# A minibinder for a Streptomyces expansin

The target was a cellulose-binding protein of the expansin EXLX1 family from Streptomyces, possibly a single domain of it.

Target sequence: MPPRRRRPRTAGLRPDRRPRGRPGAHHLDAGEPGPRRTRLRYKEGSTQWWCGIQVRNHRNPVATLEVRTGTTWRQLPRQEYNYFVSADGAGCGSDIRVKDIHGQTLTDTGIALTPNVDQPGRAQFTKR

Starting binder, 63 residues: QDFDAVLRFFRRLSRAKQREMLADLRRLARAGQTEFYGPGPILYQLTPEELRRVVREAERILA

Folding the sequences together gives this model.
Amino acid sequence: MPPRRRRPRTAGLRPDRRPRGRPGAHHLDAGEPGPRRTRLRYKEGSTQWWCGIQVRNHRNPVATLEVRTGTTWRQLPRQEYNYFVSADGAGCGSDIRVKDIHGQTLTDTGIALTPNVDQPGRAQFTKR
Amino acid sequence: QDFDAVLRFFRRLSRAKQREMLADLRRLARAGQTEFYGPGPILYQLTPEELRRVVREAERILA
Repeated sequence: MPPRRRRPRTAGLRPDRRPRGRPGAHHLDAGEPGPRRTRLRYKEGSTQWWCGIQVRNHRNPVATLEVRTGTTWRQLPRQEYNYFVSADGAGCGSDIRVKDIHGQTLTDTGIALTPNVDQPGRAQFTKR
Repeated sequence: QDFDAVLRFFRRLSRAKQREMLADLRRLARAGQTEFYGPGPILYQLTPEELRRVVREAERILA
């Protein structure tokens, strides 16, 4: 029976280093509409072999996140810190489809596989 | 050592996959991201110099 290896390199559970800058918006200015776009962020260390994707600046709680794999969509499991993880790299750098708890769906294309950068989505959920 | 492990993995890839991985490695090097995930959820940890050397070696292998 082999001893359990020390897990210093578990890809899916390493705490993220916080970037400089603000967290996603949590309030609205009185004279401005709410946040106009979601933001998408790849976790530090993400590559085509493994990635974590976080949705930020969302008006409503996020229920699911899917990535395009060829002609289909794969739902990614939510992991710690609200990263949705592709542990085998499928869909990393591909299109991303997010659904809120109310069933609203947003699809984003062209989100580069660039770790630790908040990238603007094309749209935002309608607040409910 | 992670330097050797990354290159050993790179050498086993098809040419198409090597081109994809080299693009990732260049992106990581430009961003200063010296810790990154490989296949089989292995986290590679390199120094900045080692990452630059990995990029050079990968370029040589594909030449």

The site lay in the target's loops, covering Lys43 to Trp50 along with Ala87, Leu113 and Pro115. All structures and effects on binding came from computation, not experiment. Each candidate was built on and compared with the best design so far, called the parent sequence.

## The binder's strands and second helix

Candidate 1 carried p.Tyr37Ala in the binder's first strand. The starting design had no reliable pose, so the tyrosine had no assignable contacts. The predicted complex was looser than with the parent sequence, and the change was dropped. The alanine variant could not be placed either, leaving no structural explanation.

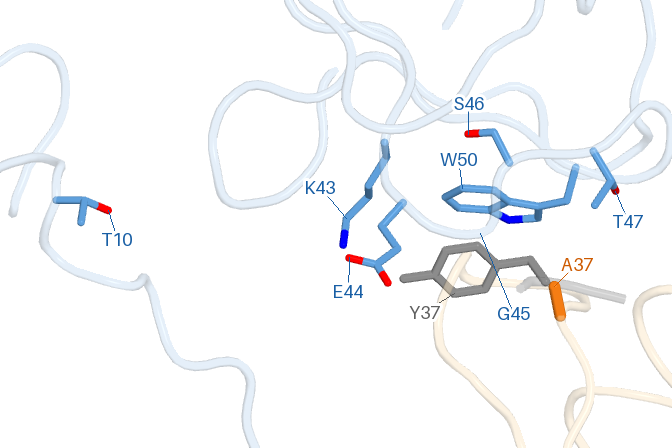
The p.Tyr37Ala change near target Lys43, Gly45, Thr47 and Trp50, with the old side chain gray, the new one orange and target residues blue. Each close-up shows one of several predicted models, with close polar atoms joined by dashes; a bond that most other predictions lack is treated as absent in the text.

Candidate 2 combined p.Ala16Arg+p.Pro41Gly, in the second helix and second strand, again without known starting contacts. The complex was predicted to form more readily, and this became the parent sequence. A pose emerged with binder Gly41 grazing target Arg9, Trp50 and Ala87, while binder Arg16 found no lasting partner. Glycine may have allowed a closer approach or a different backbone shape, but neither change was tested alone.

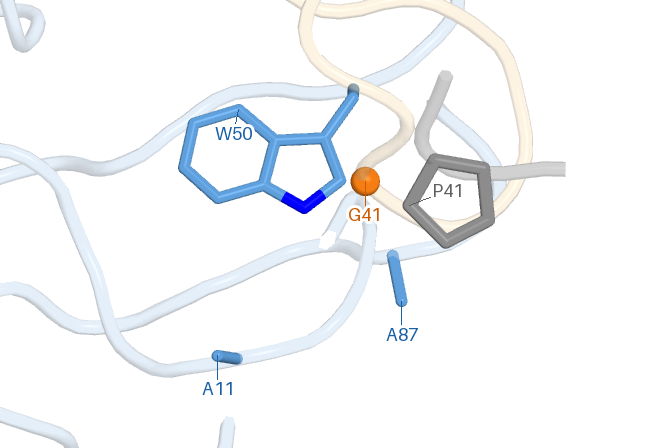
The p.Pro41Gly change with target Ala11, Trp50 and Ala87.

Candidate 3, p.Phe36Leu, replaced a first-strand ring that rested on target Gly45 and Thr47. Its predicted binding was about on par with the parent sequence, which was kept. Leucine held only the Thr47 contact. Binder Asp24 and Leu28 gained packing on target Thr47 and Pro115, while binder Glu35 neared the like-charged target Glu44. These gains and losses may have cancelled.

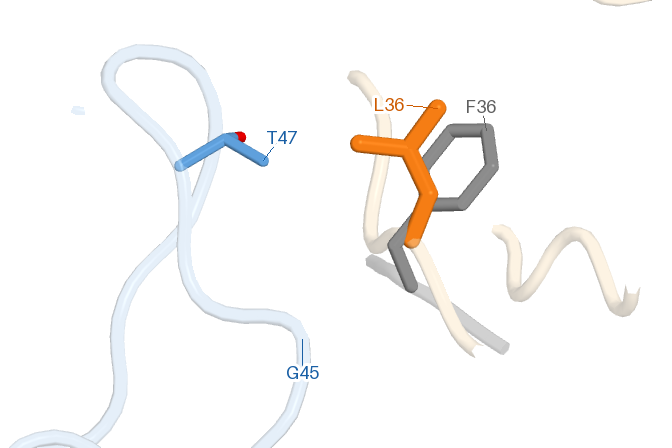
The p.Phe36Leu change with target Gly45 and Thr47.

Candidate 4 was p.Glu20Tyr+p.Gly41Trp. Binder Glu20, in the second helix, had brushed target Gln48, and Gly41 had lain by target Arg9, Trp50 and Ala87. I called the pair a clear loser for predicted binding and discarded it. No dependable pose remained. Tryptophan may have been too large for the space at Gly41, though the tyrosine could also have contributed.

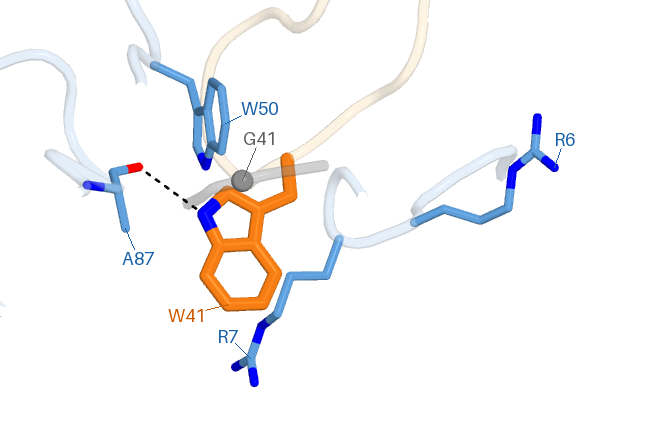
The p.Gly41Trp change with target Arg6, Arg7, Trp50 and Ala87.

Candidate 5, p.Phe36Tyr+p.Ile42Leu, altered both strands. Binder Phe36 had packed against target Gly45 and Thr47, and Ile42 against target Arg9. The modelled interaction lost strength, so the parent sequence stayed. The pose became uncertain. A poorly accommodated hydroxyl or the loss of isoleucine's strand-favoring shape could have been responsible.

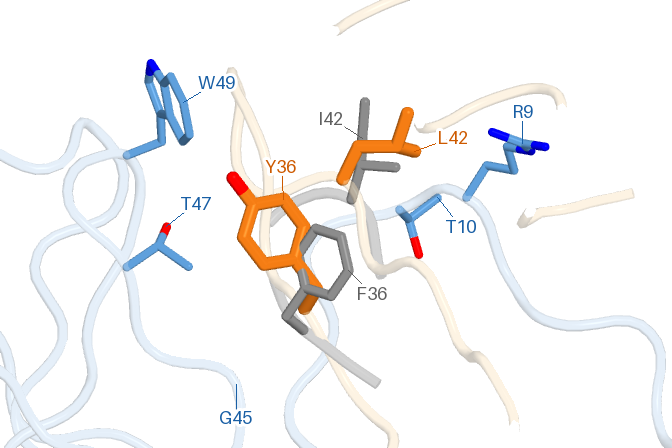
The p.Phe36Tyr+p.Ile42Leu changes with target Arg9, Thr10, Gly45, Thr47 and Trp49.

## The helices and the approach to the first strand

Candidate 6 introduced p.Phe9Gln+p.Glu35Arg. Binder Phe9, in the first helix, had skimmed target Trp49, and Glu35, in the first strand, had formed a salt bridge with target Arg14. The predicted complex was tighter, and both changes were carried forward. The binder shifted, leaving Gln9 without a steady contact and Arg35 near the similarly charged target Lys43. Binder Phe36 left target Thr47, and binder Tyr37 lost a hydrogen bond to the backbone of target Arg14. These contacts did not explain the gain.

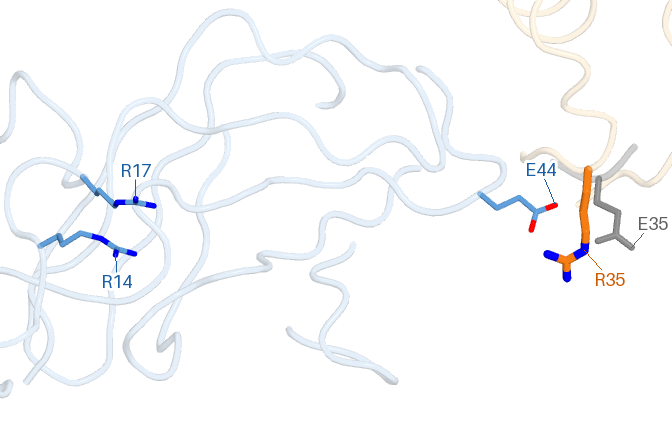
The p.Glu35Arg change with target Arg14, Arg17 and Glu44.

Candidate 7 was p.Asp24Glu in the second helix. The aspartate had hydrogen-bonded to the side chain and backbone of target Gln48 and packed against Gln48 and Trp49. The complex was predicted to form far more readily, making this the parent sequence. In a shifted pose, Glu24 lay against target Trp49 and binder Gln33 reached target Pro115. The longer side chain, with the same charge and a greater liking for helices, may have seated the helix better. The contacts alone did not account for so large a gain.

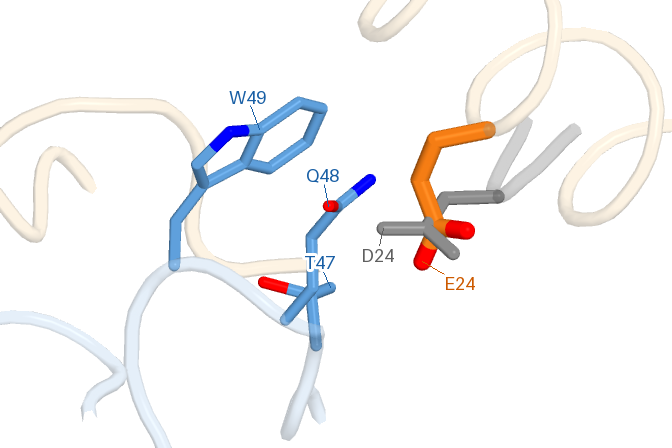
The p.Asp24Glu change with target Thr47, Gln48 and Trp49.

Candidate 8, p.Leu28Phe, altered a second-helix residue that only just reached target Thr47. Its predicted binding was stronger than that of the parent sequence, which it replaced. The ring covered target Gly45, Thr47 and Pro115, probably filling a surface that leucine could not span. As the pose moved, binder Gln9 and Leu13 met target Trp49, and binder Lys17 made a backbone hydrogen bond with target Gln48. Binder Glu24 left Trp49, and Gln33 left Pro115.

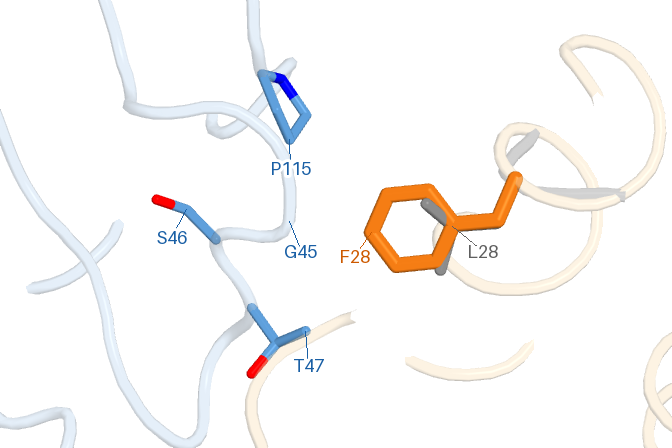
The p.Leu28Phe change with target Gly45, Ser46, Thr47 and Pro115, the old binder laid onto the new pose.

Candidate 9 paired p.Glu20Leu+p.Gln33Arg. Binder Glu20 had lightly touched target Gln48, while Gln33, in a loop, had packed against and hydrogen-bonded to target Glu44. I judged the pair a loser for predicted binding and set it aside. Leu20 packed on target Trp49, while Arg33 bonded to the backbone of target Gly45 and Ser46 and lay against Pro115. Binder Lys17 and Glu24 also reached Trp49, and Arg35 formed a salt bridge with Glu44. However, the shifted pose lost the contacts of binder Gln9 and Leu13 with Trp49 and the Lys17 bond to Gln48. The new contacts apparently did not repay those losses.

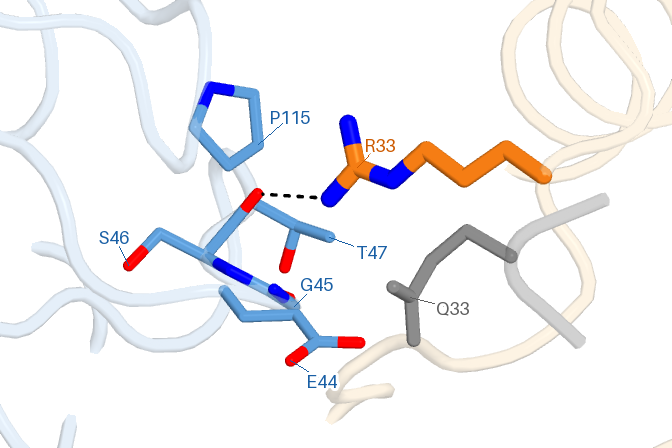
The p.Gln33Arg change with target Glu44, Gly45, Ser46, Thr47 and Pro115.

## Around target Gln48 and Trp49

Candidate 10, p.Met21Ser, shortened a second-helix side chain that packed against target Gln48 and Trp49. The modelled interaction lost much of its strength, and the change was rejected. Serine scarcely reached either residue. Binder Glu24 also lost a hydrogen bond to Gln48, and Phe36 its packing on target Thr47. Methionine's long nonpolar chain probably filled this space and steadied neighboring contacts.

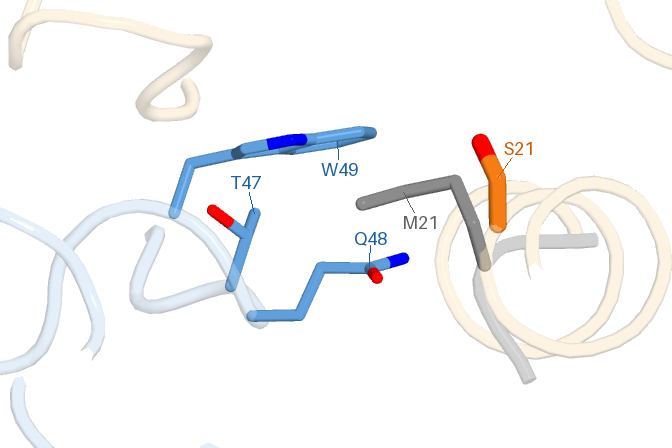
The p.Met21Ser change with target Thr47, Gln48 and Trp49.

Candidate 11 was p.Leu13Phe+p.Tyr37Phe. Binder Leu13, in a loop, had rested on target Trp49. Binder Tyr37 had hydrogen-bonded to target Lys43, packed on Gly45 and Trp50, and bonded through its backbone to Gly45 and Thr47. The predicted complex was far looser, so neither change was kept. Phe13 made no steady contact, while Phe37 retained the backbone bonds and packing but merely lay against Lys43. Binder Gln9, Lys17 and Met21 lost contacts with target Trp49 or Gln48, although Glu24 reached Trp49 and Arg35 paired with Glu44. Either the missing hydroxyl or the bulkier loop residue could have mattered.

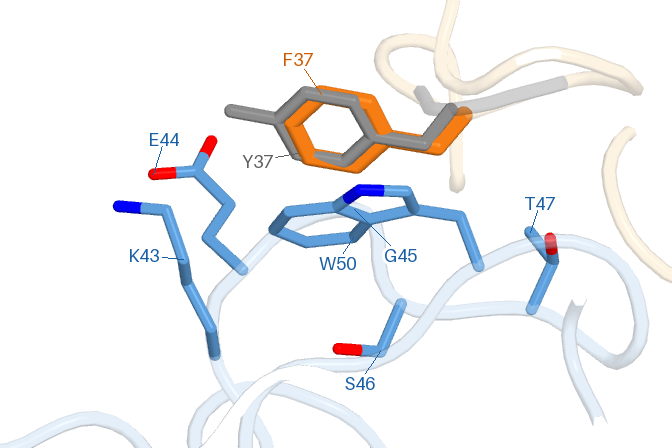
The p.Tyr37Phe change with target Lys43 through Thr47 and Trp50.

Candidate 12, p.Phe10Arg, replaced a first-helix ring at the fringe of target Trp49. The complex was predicted to form far less readily, and the parent sequence stood. Arginine found no stable partner and the pose moved, separating binder Gln9 from target Trp49, Met21 from Gln48 and Phe28 from Pro115. Since Phe10 had hardly touched the target, it may have mainly supported the binder's own fold.

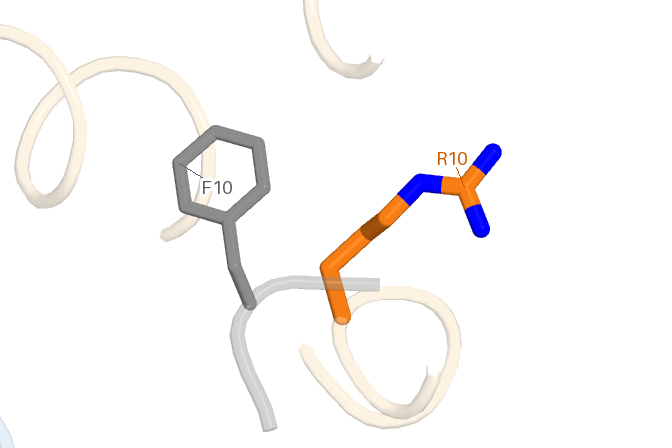
The p.Phe10Arg change, with the old binder laid onto the new pose and no target residue close enough to draw.

Candidate 13 combined p.Val6Tyr+p.Gly38Tyr. Binder Val6, in the first helix, had grazed target Trp49, and Gly38, in the first strand, both Trp49 and Trp50. Predicted binding was much weaker than for the parent sequence, and the pair was dropped. No trustworthy pose was found. Either added ring might have crowded the target's tryptophans or the binder's interior.

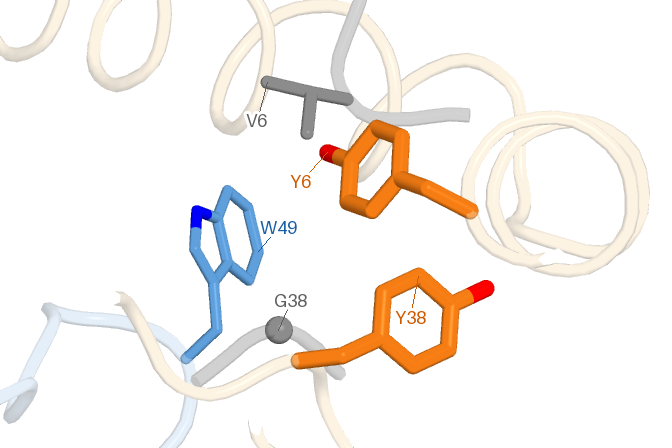
The p.Val6Tyr+p.Gly38Tyr changes with target Trp49.

Candidate 14, p.Tyr44Arg, replaced a second-strand ring packed against target Trp49. I counted it a heavy loser for predicted binding and did not keep it. Arginine held no steady contact, binder Gln9 left Trp49, and binder Lys17 and Met21 lost contacts with target Gln48. Arginine can stack on tryptophan, but here a rigid aromatic wall seemed more suitable than a flexible, charged chain.

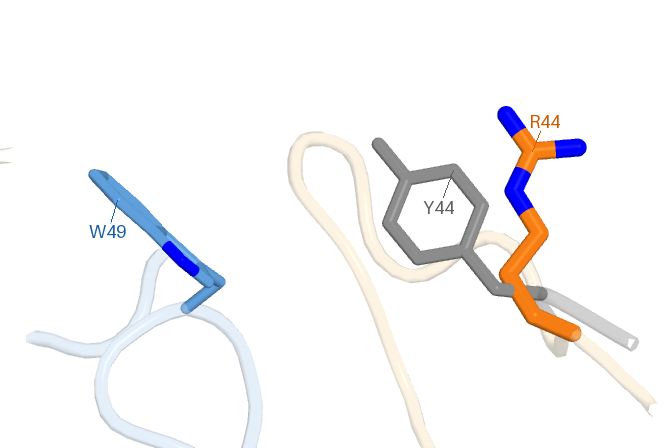
The p.Tyr44Arg change with target Trp49.

## The strands beside target Trp50

Candidate 15 made p.Tyr37Ile alone, at the binder residue that linked target Lys43, Gly45, Thr47 and Trp50. The modelled interaction weakened greatly, and the tyrosine was retained. Isoleucine kept the backbone bonds and the packing on Gly45 and Trp50, but lost the hydrogen bond to Lys43. Binder Gln9, Leu13 and Lys17 lost contacts with target Trp49 or Gln48, despite a new salt bridge from binder Arg35 to target Glu44. A hydroxyl-bearing ring thus seemed important, consistent with the alanine and phenylalanine candidates.

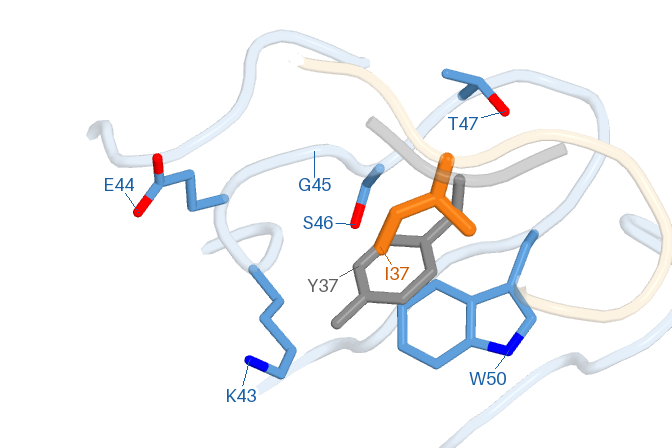
The p.Tyr37Ile change with target Lys43 through Thr47 and Trp50.

Candidate 16 was p.Gly41His+p.Thr47Ser. Binder Gly41 had just touched target Trp50 and Ala87, while the binder's own Thr47, in a loop, had no regular partner. The predicted complex was much looser, and the parent sequence remained. The binder could no longer be placed reliably. Crowding by histidine seemed the likelier cause, although it was not isolated.

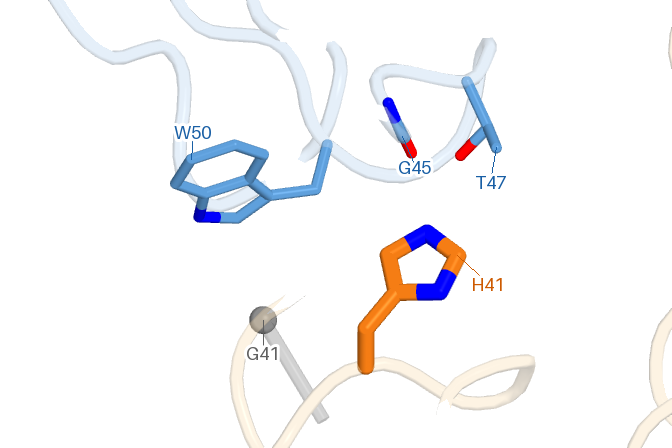
The p.Gly41His change with target Gly45, Thr47 and Trp50, the variant laid onto the earlier design's pose.

Candidate 17 carried p.Pro39Met+p.Gly41Ile. Binder Pro39, in the first strand, had lain against target Trp49, and Gly41 beside target Trp50 and Ala87. The complex was predicted to form much less readily, so the pair was discarded. Again no clear pose emerged. Losing proline's rigid ring or adding a branched side chain at position 41 could each have disturbed the fit.

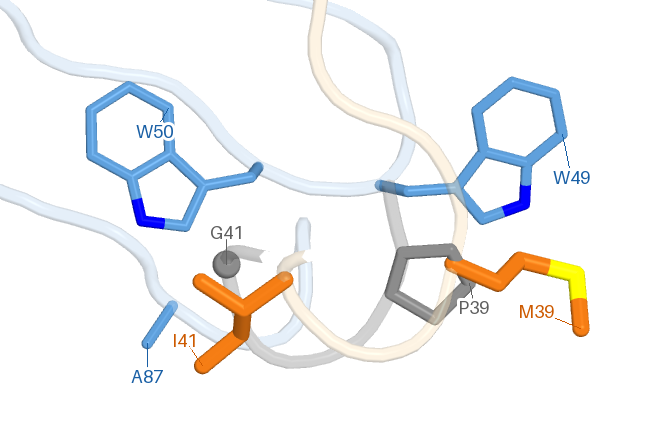
The p.Pro39Met+p.Gly41Ile changes with target Trp49, Trp50 and Ala87.

Candidate 18, p.Tyr37Phe+p.Gly41Ala, altered the binder's hydrogen-bond partner for target Lys43 and the glycine bordering target Trp50 and Ala87. Its predicted binding was far weaker, and it was not adopted. Both new residues packed on Trp50, and Phe37 kept its backbone bonds but lost the Lys43 bond and the packing on Gly45. Binder Gln9, Lys17 and Met21 again lost contacts with target Trp49 or Gln48. The missing hydroxyl might have been enough to cause this, so alanine's own effect remained uncertain.

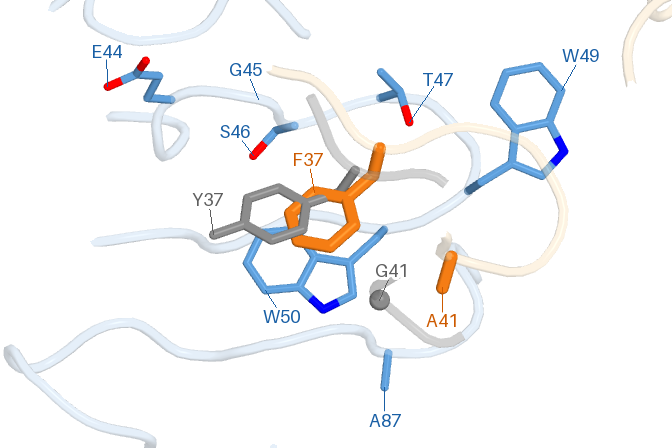
The p.Tyr37Phe+p.Gly41Ala changes with target Glu44 through Thr47, Trp49, Trp50 and Ala87.

## The interface as a whole

The best design was candidate 8, carrying p.Phe9Gln+p.Ala16Arg+p.Asp24Glu+p.Leu28Phe+p.Glu35Arg+p.Pro41Gly. It had a confidently modelled interface and was predicted to bind far better than the start.

Final binder: QDFDAVLRQFRRLSRRKQREMLAELRRFARAGQTRFYGPGGILYQLTPEELRRVVREAERILA

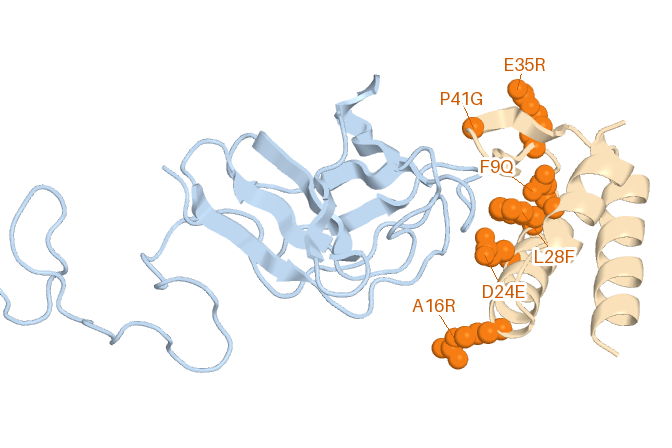
The final complex, with the target pale blue, the binder pale orange and side chains that differ from the start as orange spheres.

The predictions favored enclosing target Trp49 with binder Gln9, Leu13, Met21, Pro39 and Tyr44, with the most direct evidence for a long nonpolar chain at 21 and a ring at 44. Binder Tyr37 was preferred along the target loop, bonding to Lys43, Gly45 and Thr47 and packing on Trp50. Phenylalanine at binder 28 suited target Gly45, Thr47 and Pro115, while position 36 had tolerated leucine in an earlier parent sequence. Glutamate was favored over aspartate at binder 24 and, in the final pose, joined Lys17 in hydrogen-bonding to target Gln48. Binder Gln33 bonded to target Glu44, and Arg27 to the backbone of target Leu113, though neither was tested alone.

The predictions argued against shrinking binder Met21, replacing Tyr37, or putting arginine in place of Phe10 or Tyr44. They also favored keeping glycine at binder 41 and possibly 38, although those positions were only changed alongside others. Added contacts, even a salt bridge to target Glu44, brought no predicted gain when the binder's hold on target Gln48 and Trp49 was disturbed.